# A nanobody interface on an archaeal HK97 gp10 family phage protein

## The starting interface

The target is an HK97 gp10 family phage protein from Archaea, possibly a single domain of it: MVKQISLDAWQVKHLTDLLAKGSEAATKTGRPIVLYRQTVEEENDCYEEIVCTITDGYVIEQTVTSGGVLPPSFGQQRVFAVEKYPQELLKKSRDRFLELIDLLEEQLG

The starting binder is a nanobody (VHH): EVQLVESGGGLVQPGGSLRLSCAASGFFSINDAMSWVRQAPGKGLEWVATIVELLERIDYVDSVKGRFTISRDNAKKSLYLQMNSLRAEDTAVYYCAKSPLYNSGFNYDYRGQGTLVTVSS

Modelled complex:
Amino acid sequence: MVKQISLDAWQVKHLTDLLAKGSEAATKTGRPIVLYRQTVEEENDCYEEIVCTITDGYVIEQTVTSGGVLPPSFGQQRVFAVEKYPQELLKKSRDRFLELIDLLEEQLG
Amino acid sequence: EVQLVESGGGLVQPGGSLRLSCAASGFFSINDAMSWVRQAPGKGLEWVATIVELLERIDYVDSVKGRFTISRDNAKKSLYLQMNSLRAEDTAVYYCAKSPLYNSGFNYDYRGQGTLVTVSS
């Protein structure tokens, strides 16, 4: 218990530092950086996905649906301060949290 | 307040190409979806293509895939549509449009005056 809590705190700080680097990169280029995409539902060439993007100071999760002859439809958007997103992601999915750390270490490391 | 001005339309033969431009004044946010829509004579509005910079996402209606390319230039506050291999059924007034990404369906209310493309032999 105590050992796991200390590891989680270190990993939260580590991801926060990585996201800060991503936010600085997005600010410097003026372009957002897509952190990950997750398919939520897929049927008959139509799909729903969550796109997670970092921009200057924020992480944004946006649901989008598209397919066929219809324009994209935009669903729920969730906005997080960079420094708050790691803890929120850890609460939601440890697997995604760890995957994001690995991804950002490879891309920003 | 956003104002959108389309240009680049004209008369072209089937198989030809045109490049449409849309100049924005006011807000030109990466948080908005930018789209091209068209209206053929006597018909309703048809969605053509959408680019969402925030999401690195581009979508096309099936009938134009492989022939049309949407792009944007944030420094120039401009949206473009490169149209190749034009067909008679592409004849329409083309509009650019802006839509927010959240709590809305796709919305054409923020569009310009349009530019006419006529594809005729």

All structures here are modeled, so every effect on binding is a prediction rather than a measurement. Numbering is sequential along each chain, not by an antibody scheme, and residues belong to the binder unless marked as the target's.

CDR2 lies across the target's strands. Leu54 and Leu55 cover a largely nonpolar patch including target Pro32, Val51 and Ile60, while the backbones of Leu55 and Glu56 hydrogen bond to target Arg37. Salt bridges join Glu53 to target Arg31 and Arg57 to target Glu49. Ala33 of CDR1, Val52 of CDR2 and Leu101 of CDR3 gather around target Phe74, and framework Trp47 rests on the target loop from Val69 to Pro72.

## CDR2 and CDR3 across the target's strands

The first candidate changes glutamate 56 to lysine and serine 104 to tyrosine, and is strongly disfavored by the calculation. No reliable pose emerges. Lysine reverses a charge near target Arg31 and Arg37, and tyrosine adds bulk where serine only grazes target Phe74, so repulsion or crowding could be responsible.

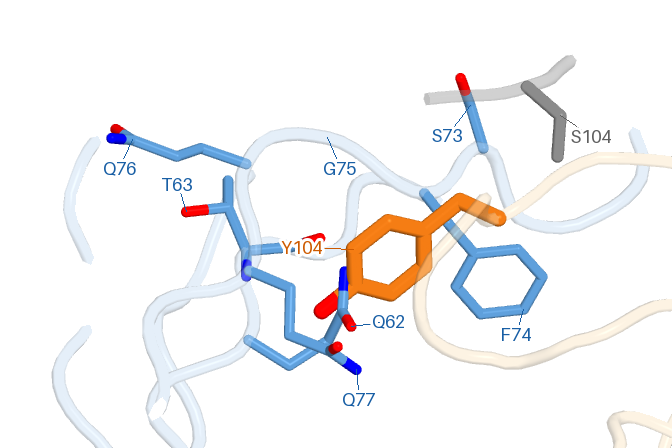
Serine 104 to tyrosine, laid onto the earlier pose near target Phe74 and Gln77, with the old side chain gray, the new one orange and target residues blue. Here and below, any dashes link polar atoms that lie close in one sampled model; a bond that most other predictions lack is treated as absent in the text.

Changing valine 52 to isoleucine and leucine 101 to proline is predicted to impair binding. Both positions still touch target Phe74, but the backbone hydrogen bond from 101 to target Gln62 disappears, plausibly because proline lacks an amide hydrogen. Leu54 also loses its packing and backbone hydrogen bond with target Thr53. The starting design stays.

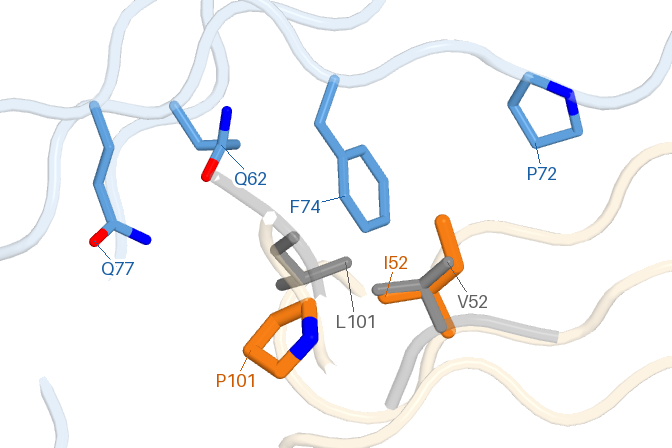
Leucine 101 to proline and valine 52 to isoleucine, with target Gln62 and Phe74.

With glutamate 56 to glutamine and tyrosine 102 to threonine, the candidate ranks higher and becomes the best design so far. Gln56 keeps the contacts with target Val34 and Arg37 and adds a hydrogen bond to the backbone of target Pro32, which an amide can donate and a carboxylate cannot. Thr102 gives up tyrosine's packing against target Gln77 and only brushes target Phe74. The new bond may help, though neither mutation is tested alone.

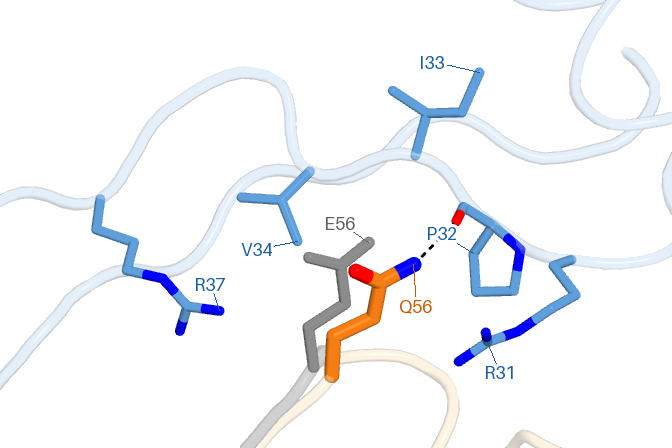
Glutamate 56 to glutamine, with target Pro32, Val34 and Arg37.

A candidate combining leucine 54 to phenylalanine, leucine 55 to phenylalanine and leucine 101 to isoleucine ranks far lower. It cannot be placed with confidence. In the best design so far, Leu54 meets target Ile60, Leu55 fits among target Val51, Gln62 and Phe74, and Leu101 touches that same ring. Adjacent aromatic side chains may be too bulky here.

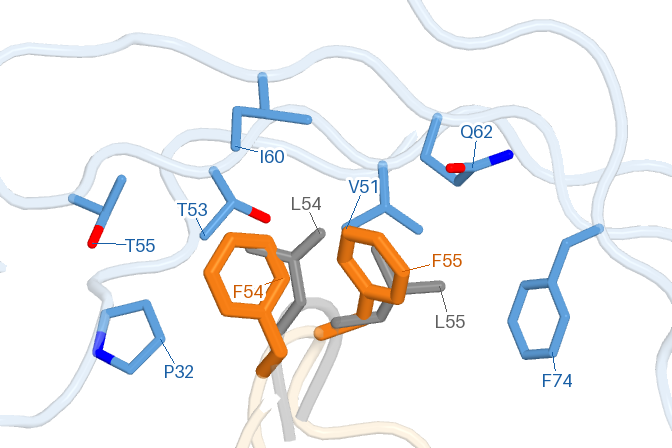
Leucines 54 and 55 to phenylalanine, with target Val51, Ile60 and Gln62.

Threonine 50 to asparagine, paired with glutamine 56 to tyrosine, is disfavored by the calculation. Tyr56 preserves glutamine's hydrogen bonds and adds packing against target Arg31 and Pro32. However, Asn50 hardly reaches target Pro72, where threonine sits closely, and Trp47 loses that proline too. A looser fit on this loop may outweigh the added packing.

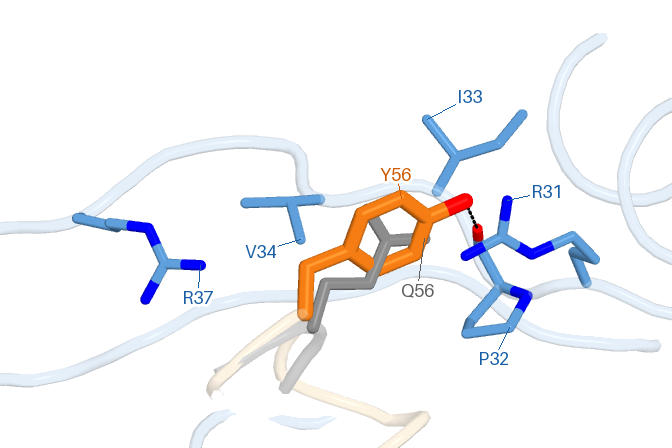
Glutamine 56 to tyrosine, with target Arg31, Pro32 and Val34.

Mutating leucine 55 to arginine and leucine 101 to lysine is predicted to impair binding severely. The complex has no dependable arrangement. Both leucines contact target Phe74, and Leu55 also covers target Val51, so the likely cost is burying charge against nonpolar surface.

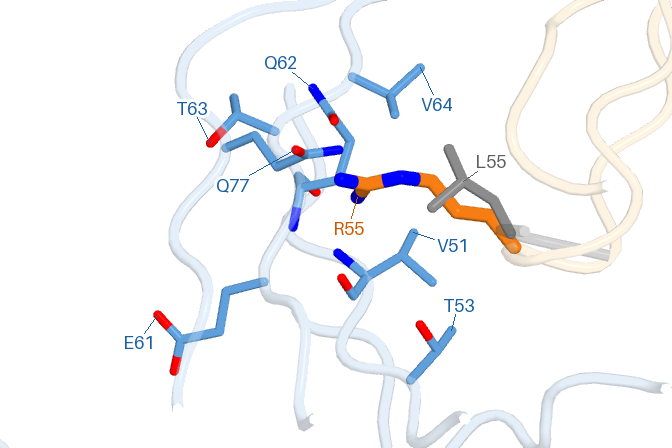
Leucine 55 to arginine, laid onto the earlier pose near target Val51, Gln62 and Val64.

## Around target Phe74 and Gln77

Leucine 101 to isoleucine, together with serine 104 to glycine, is favored by the calculation, and both mutations carry forward. Ile101 keeps the contact with target Phe74 and adds target Gln62. Where serine barely reaches, Gly104 forms a backbone-to-backbone hydrogen bond with target Phe74, perhaps because glycine's flexibility lets CDR3 approach. Elsewhere, Asn31 gains a hydrogen bond to target Gln77, Leu55 reaches target Val64, and framework Asp62 meets target Gly68. The credit cannot be divided between the mutations.

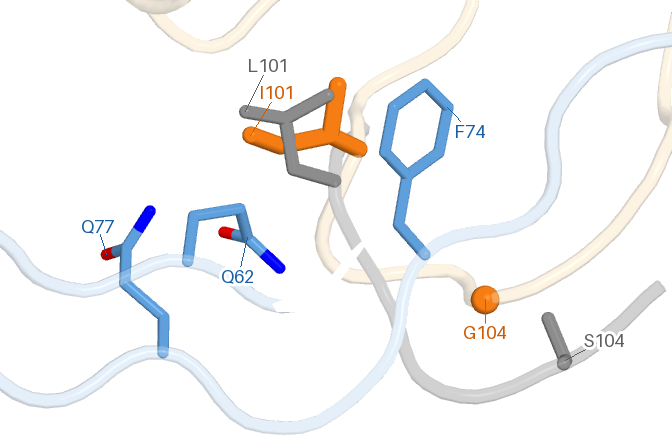
Leucine 101 to isoleucine and serine 104 to glycine, with target Gln62, Phe74 and Gln77.

The next candidate, asparagine 31 to glutamine with valine 52 to isoleucine, ranks lower. The longer amide in CDR1 loses the hydrogen bond to target Gln77 and only skims target Ile60, suggesting that length matters. Ile52 stays on target Phe74, but Leu55 loses touch with that ring.

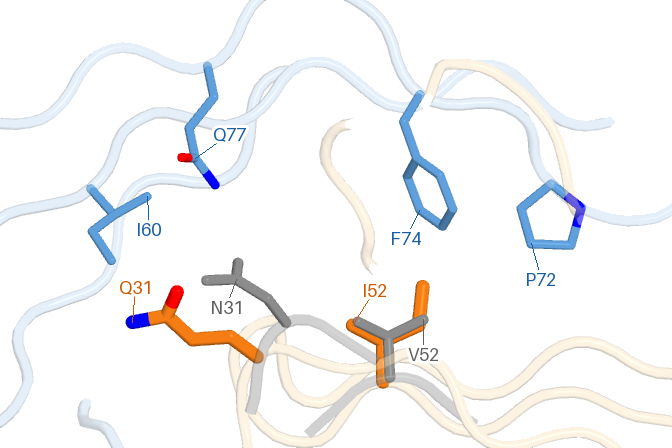
Valine 52 to isoleucine and asparagine 31 to glutamine, with target Ile60, Phe74 and Gln77.

Asparagine 31 to glutamine and valine 52 to isoleucine recur alongside serine 99 to glycine, and the set is disfavored relative to the best design so far. Position 99 in CDR3 has no consistent target contact in either form. Ile52 still meets target Phe74, while the bond to target Gln77 is again missing. Leu55 leaves target Phe74, and Glu53 stops packing against target Pro32.

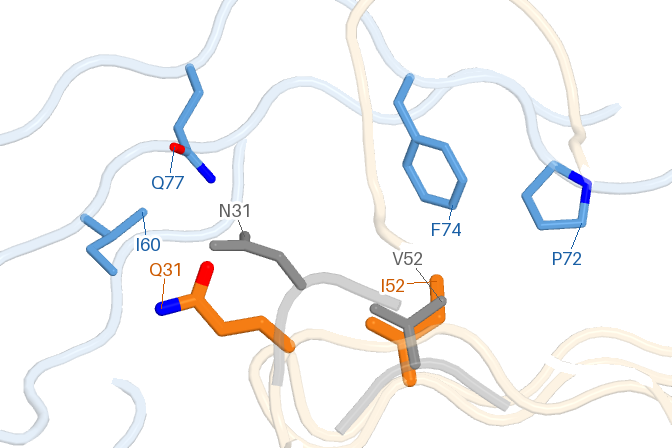
Asparagine 31 to glutamine and valine 52 to isoleucine, with target Pro72, Phe74 and Gln77.

Together, asparagine 31 to threonine, aspartate 59 to leucine and phenylalanine 106 to tyrosine are predicted to impair binding greatly. Tyr106 extends its packing from target Pro71 to target Pro72 and Phe74, Leu59 keeps aspartate's contact with target Pro72, and Arg57 gains a hydrogen bond to target Tyr47. Against this, Thr31 lacks the bond to target Gln77, Leu55 and Arg57 leave target Val64, and Asp62 leaves target Gly68. The new contacts apparently cannot replace the old.

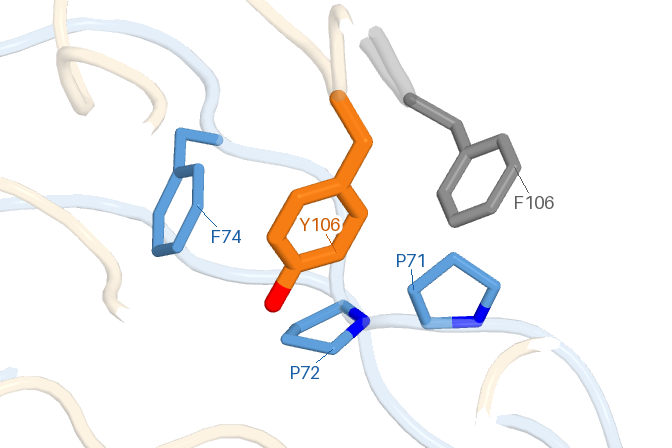
Phenylalanine 106 to tyrosine, with target Pro71, Pro72 and Phe74.

## The aliphatic core and its borders

The calculation strongly disfavors glutamate 53 to tryptophan combined with isoleucine 101 to tryptophan. It finds no trustworthy pose. Trp53 cannot make glutamate's salt bridge to target Arg31, and an indole at 101 may overfill the space isoleucine occupies against target Gln62 and Phe74.

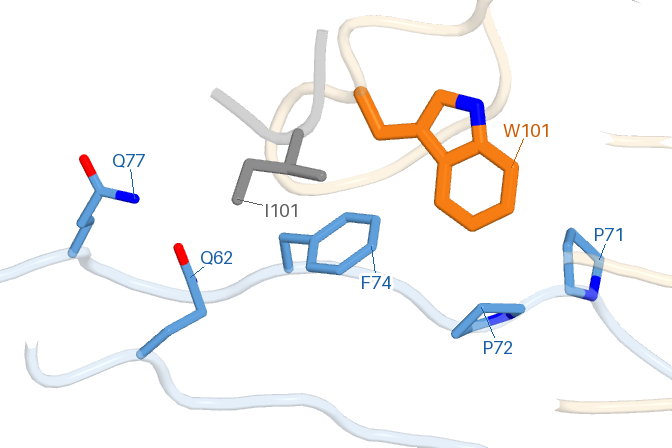
Isoleucine 101 to tryptophan, with target Gln62, Pro72 and Phe74.

With leucine 54 to isoleucine and aspartate 59 to asparagine, the candidate ranks much lower. The local contacts do not explain this: Ile54 keeps target Ile60 and adds target Pro32, target Thr55 and a backbone hydrogen bond to target Thr53, while Asn59 stays on target Pro72. The cost may lie farther away. Although Arg57 gains a hydrogen bond to target Tyr47, Asn31 loses its bond to target Gln77 and Leu55 leaves target Val64.

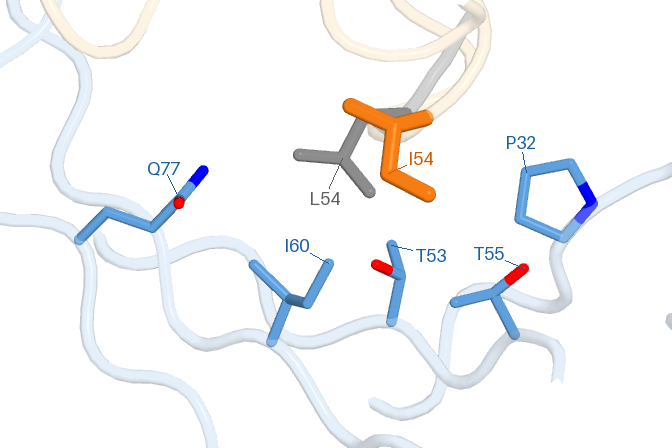
Leucine 54 to isoleucine, with target Pro32, Thr53, Thr55 and Ile60.

Changing threonine 50 to proline and isoleucine 101 back to leucine is heavily disfavored. The binder's placement becomes uncertain, so the former contacts with target Pro72, Gln62 and Phe74 cannot be followed. Earlier designs dock with Leu101, which makes proline the likelier cause, perhaps by distorting the strand leading into CDR2.

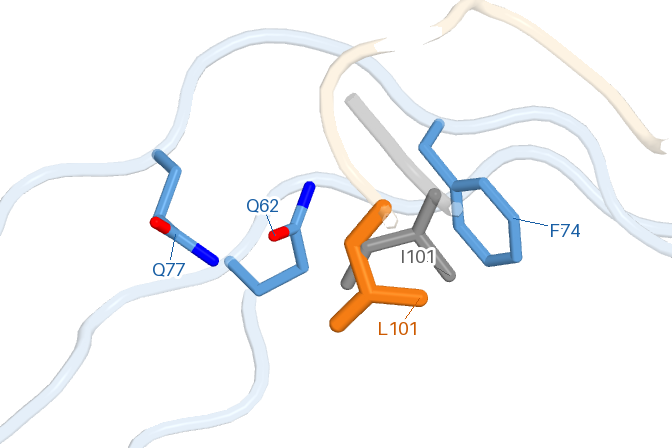
Isoleucine 101 to leucine, with target Gln62, Phe74 and Gln77.

Leucine 55 to asparagine plus isoleucine 101 to valine is predicted to impair binding sharply. Asn55 retains target Val51 and the backbone bond to target Arg37, but loses target Gln62, Val64 and Phe74. Val101 keeps only target Phe74. Arg57 picks up target Tyr47, and Asp62 comes near the like-charged target Asp45. The smaller or more polar side chains probably leave the core poorly filled.

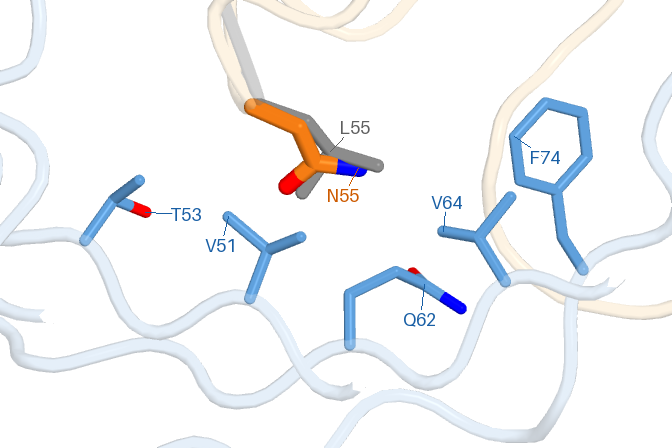
Leucine 55 to asparagine, with target Val51, Gln62, Val64 and Phe74.

## Position 52 and its surroundings

A candidate carrying valine 52 to tyrosine and arginine 57 to leucine ranks lower. Tyr52 keeps target Phe74 and adds hydrogen bonds to target Gln62 and Gln77. Leu57 still touches target Val64 but forfeits the salt bridge to target Glu49 and the hydrogen bond to target Ser66, a plausible source of the penalty. Leu55, Asp59 and Asp62 also lose their packing against target Val64, Pro72 and Gly68, respectively.

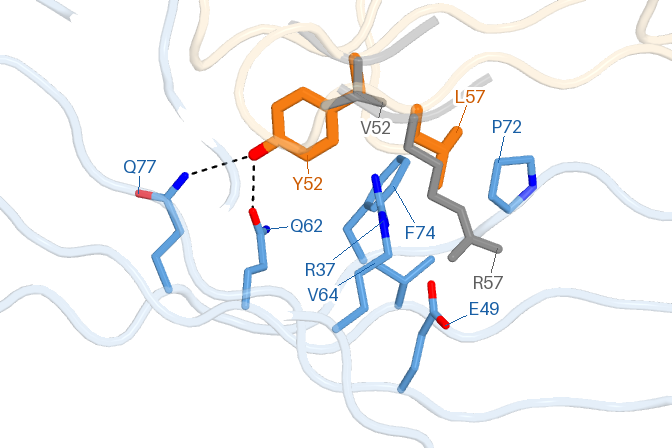
Arginine 57 to leucine and valine 52 to tyrosine, with target Glu49, Gln62, Val64 and Phe74.

Alanine 33 to tyrosine, valine 52 to isoleucine and proline 100 to arginine are together predicted to improve binding, and all are kept. Tyr33 offers target Phe74 an aromatic ring in place of a methyl group, and Ile52 now spans target Pro72 and Phe74, although Leu55 loses the latter. Position 100 makes no lasting target contact before or after. Fuller packing around the ring may explain the gain, but Ile52 also appears in lower-ranked candidates, so the result belongs to the combination.

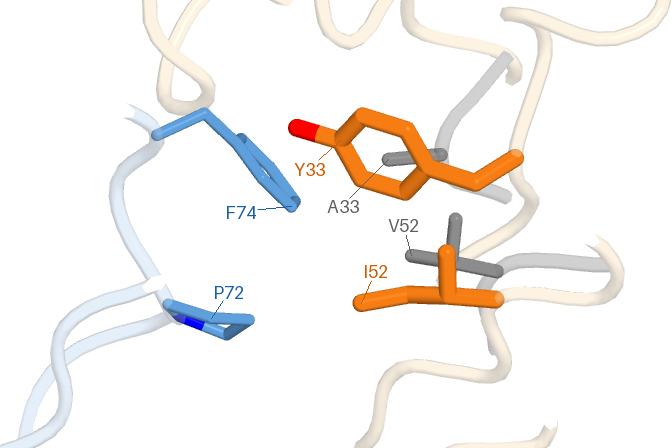
Valine 52 to isoleucine and alanine 33 to tyrosine, with target Pro72 and Phe74.

## The whole interface

That candidate is the best design overall, ranking far higher than the start with a confidently predicted interface: EVQLVESGGGLVQPGGSLRLSCAASGFFSINDYMSWVRQAPGKGLEWVATIIELLQRIDYVDSVKGRFTISRDNAKKSLYLQMNSLRAEDTAVYYCAKSRITNGGFNYDYRGQGTLVTVSS

It differs from the start by Tyr33, Ile52, Gln56, Arg100, Ile101, Thr102 and Gly104.

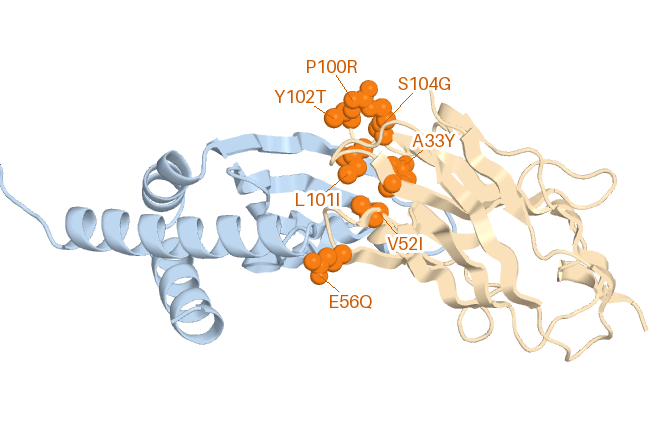
The final complex, with the target pale blue, the binder pale orange and side chains that differ from the start as orange spheres.

## What this target wants from a binder

The predictions favor close nonpolar packing around target Phe74, supplied by Tyr33, Ile52 and Ile101, with Gly104 bonding to its backbone. They favor leucine at 54 against target Ile60, and at 55 against target Val51, Gln62 and Val64. Trp47 and Thr50 cover the target loop at Pro72.

Around this core, the favored polar residues each have a partner: an acid at 53 for target Arg31, arginine at 57 for target Glu49 and Ser66, a neutral hydrogen bond donor at 56 for the backbone of target Pro32, and asparagine at 31 for target Gln77. The backbone at 55 and 56 stays bonded to target Arg37.

The calculation disfavors candidates with charged, aromatic or smaller side chains at 55 and 101, proline at 50 or 101, or replacements for Asn31, Leu54 and the salt-bridging residues. Every candidate carries several mutations, so these preferences are inferences. Added contacts alone are a poor guide, since several candidates gain them and still rank lower while losing established ones elsewhere.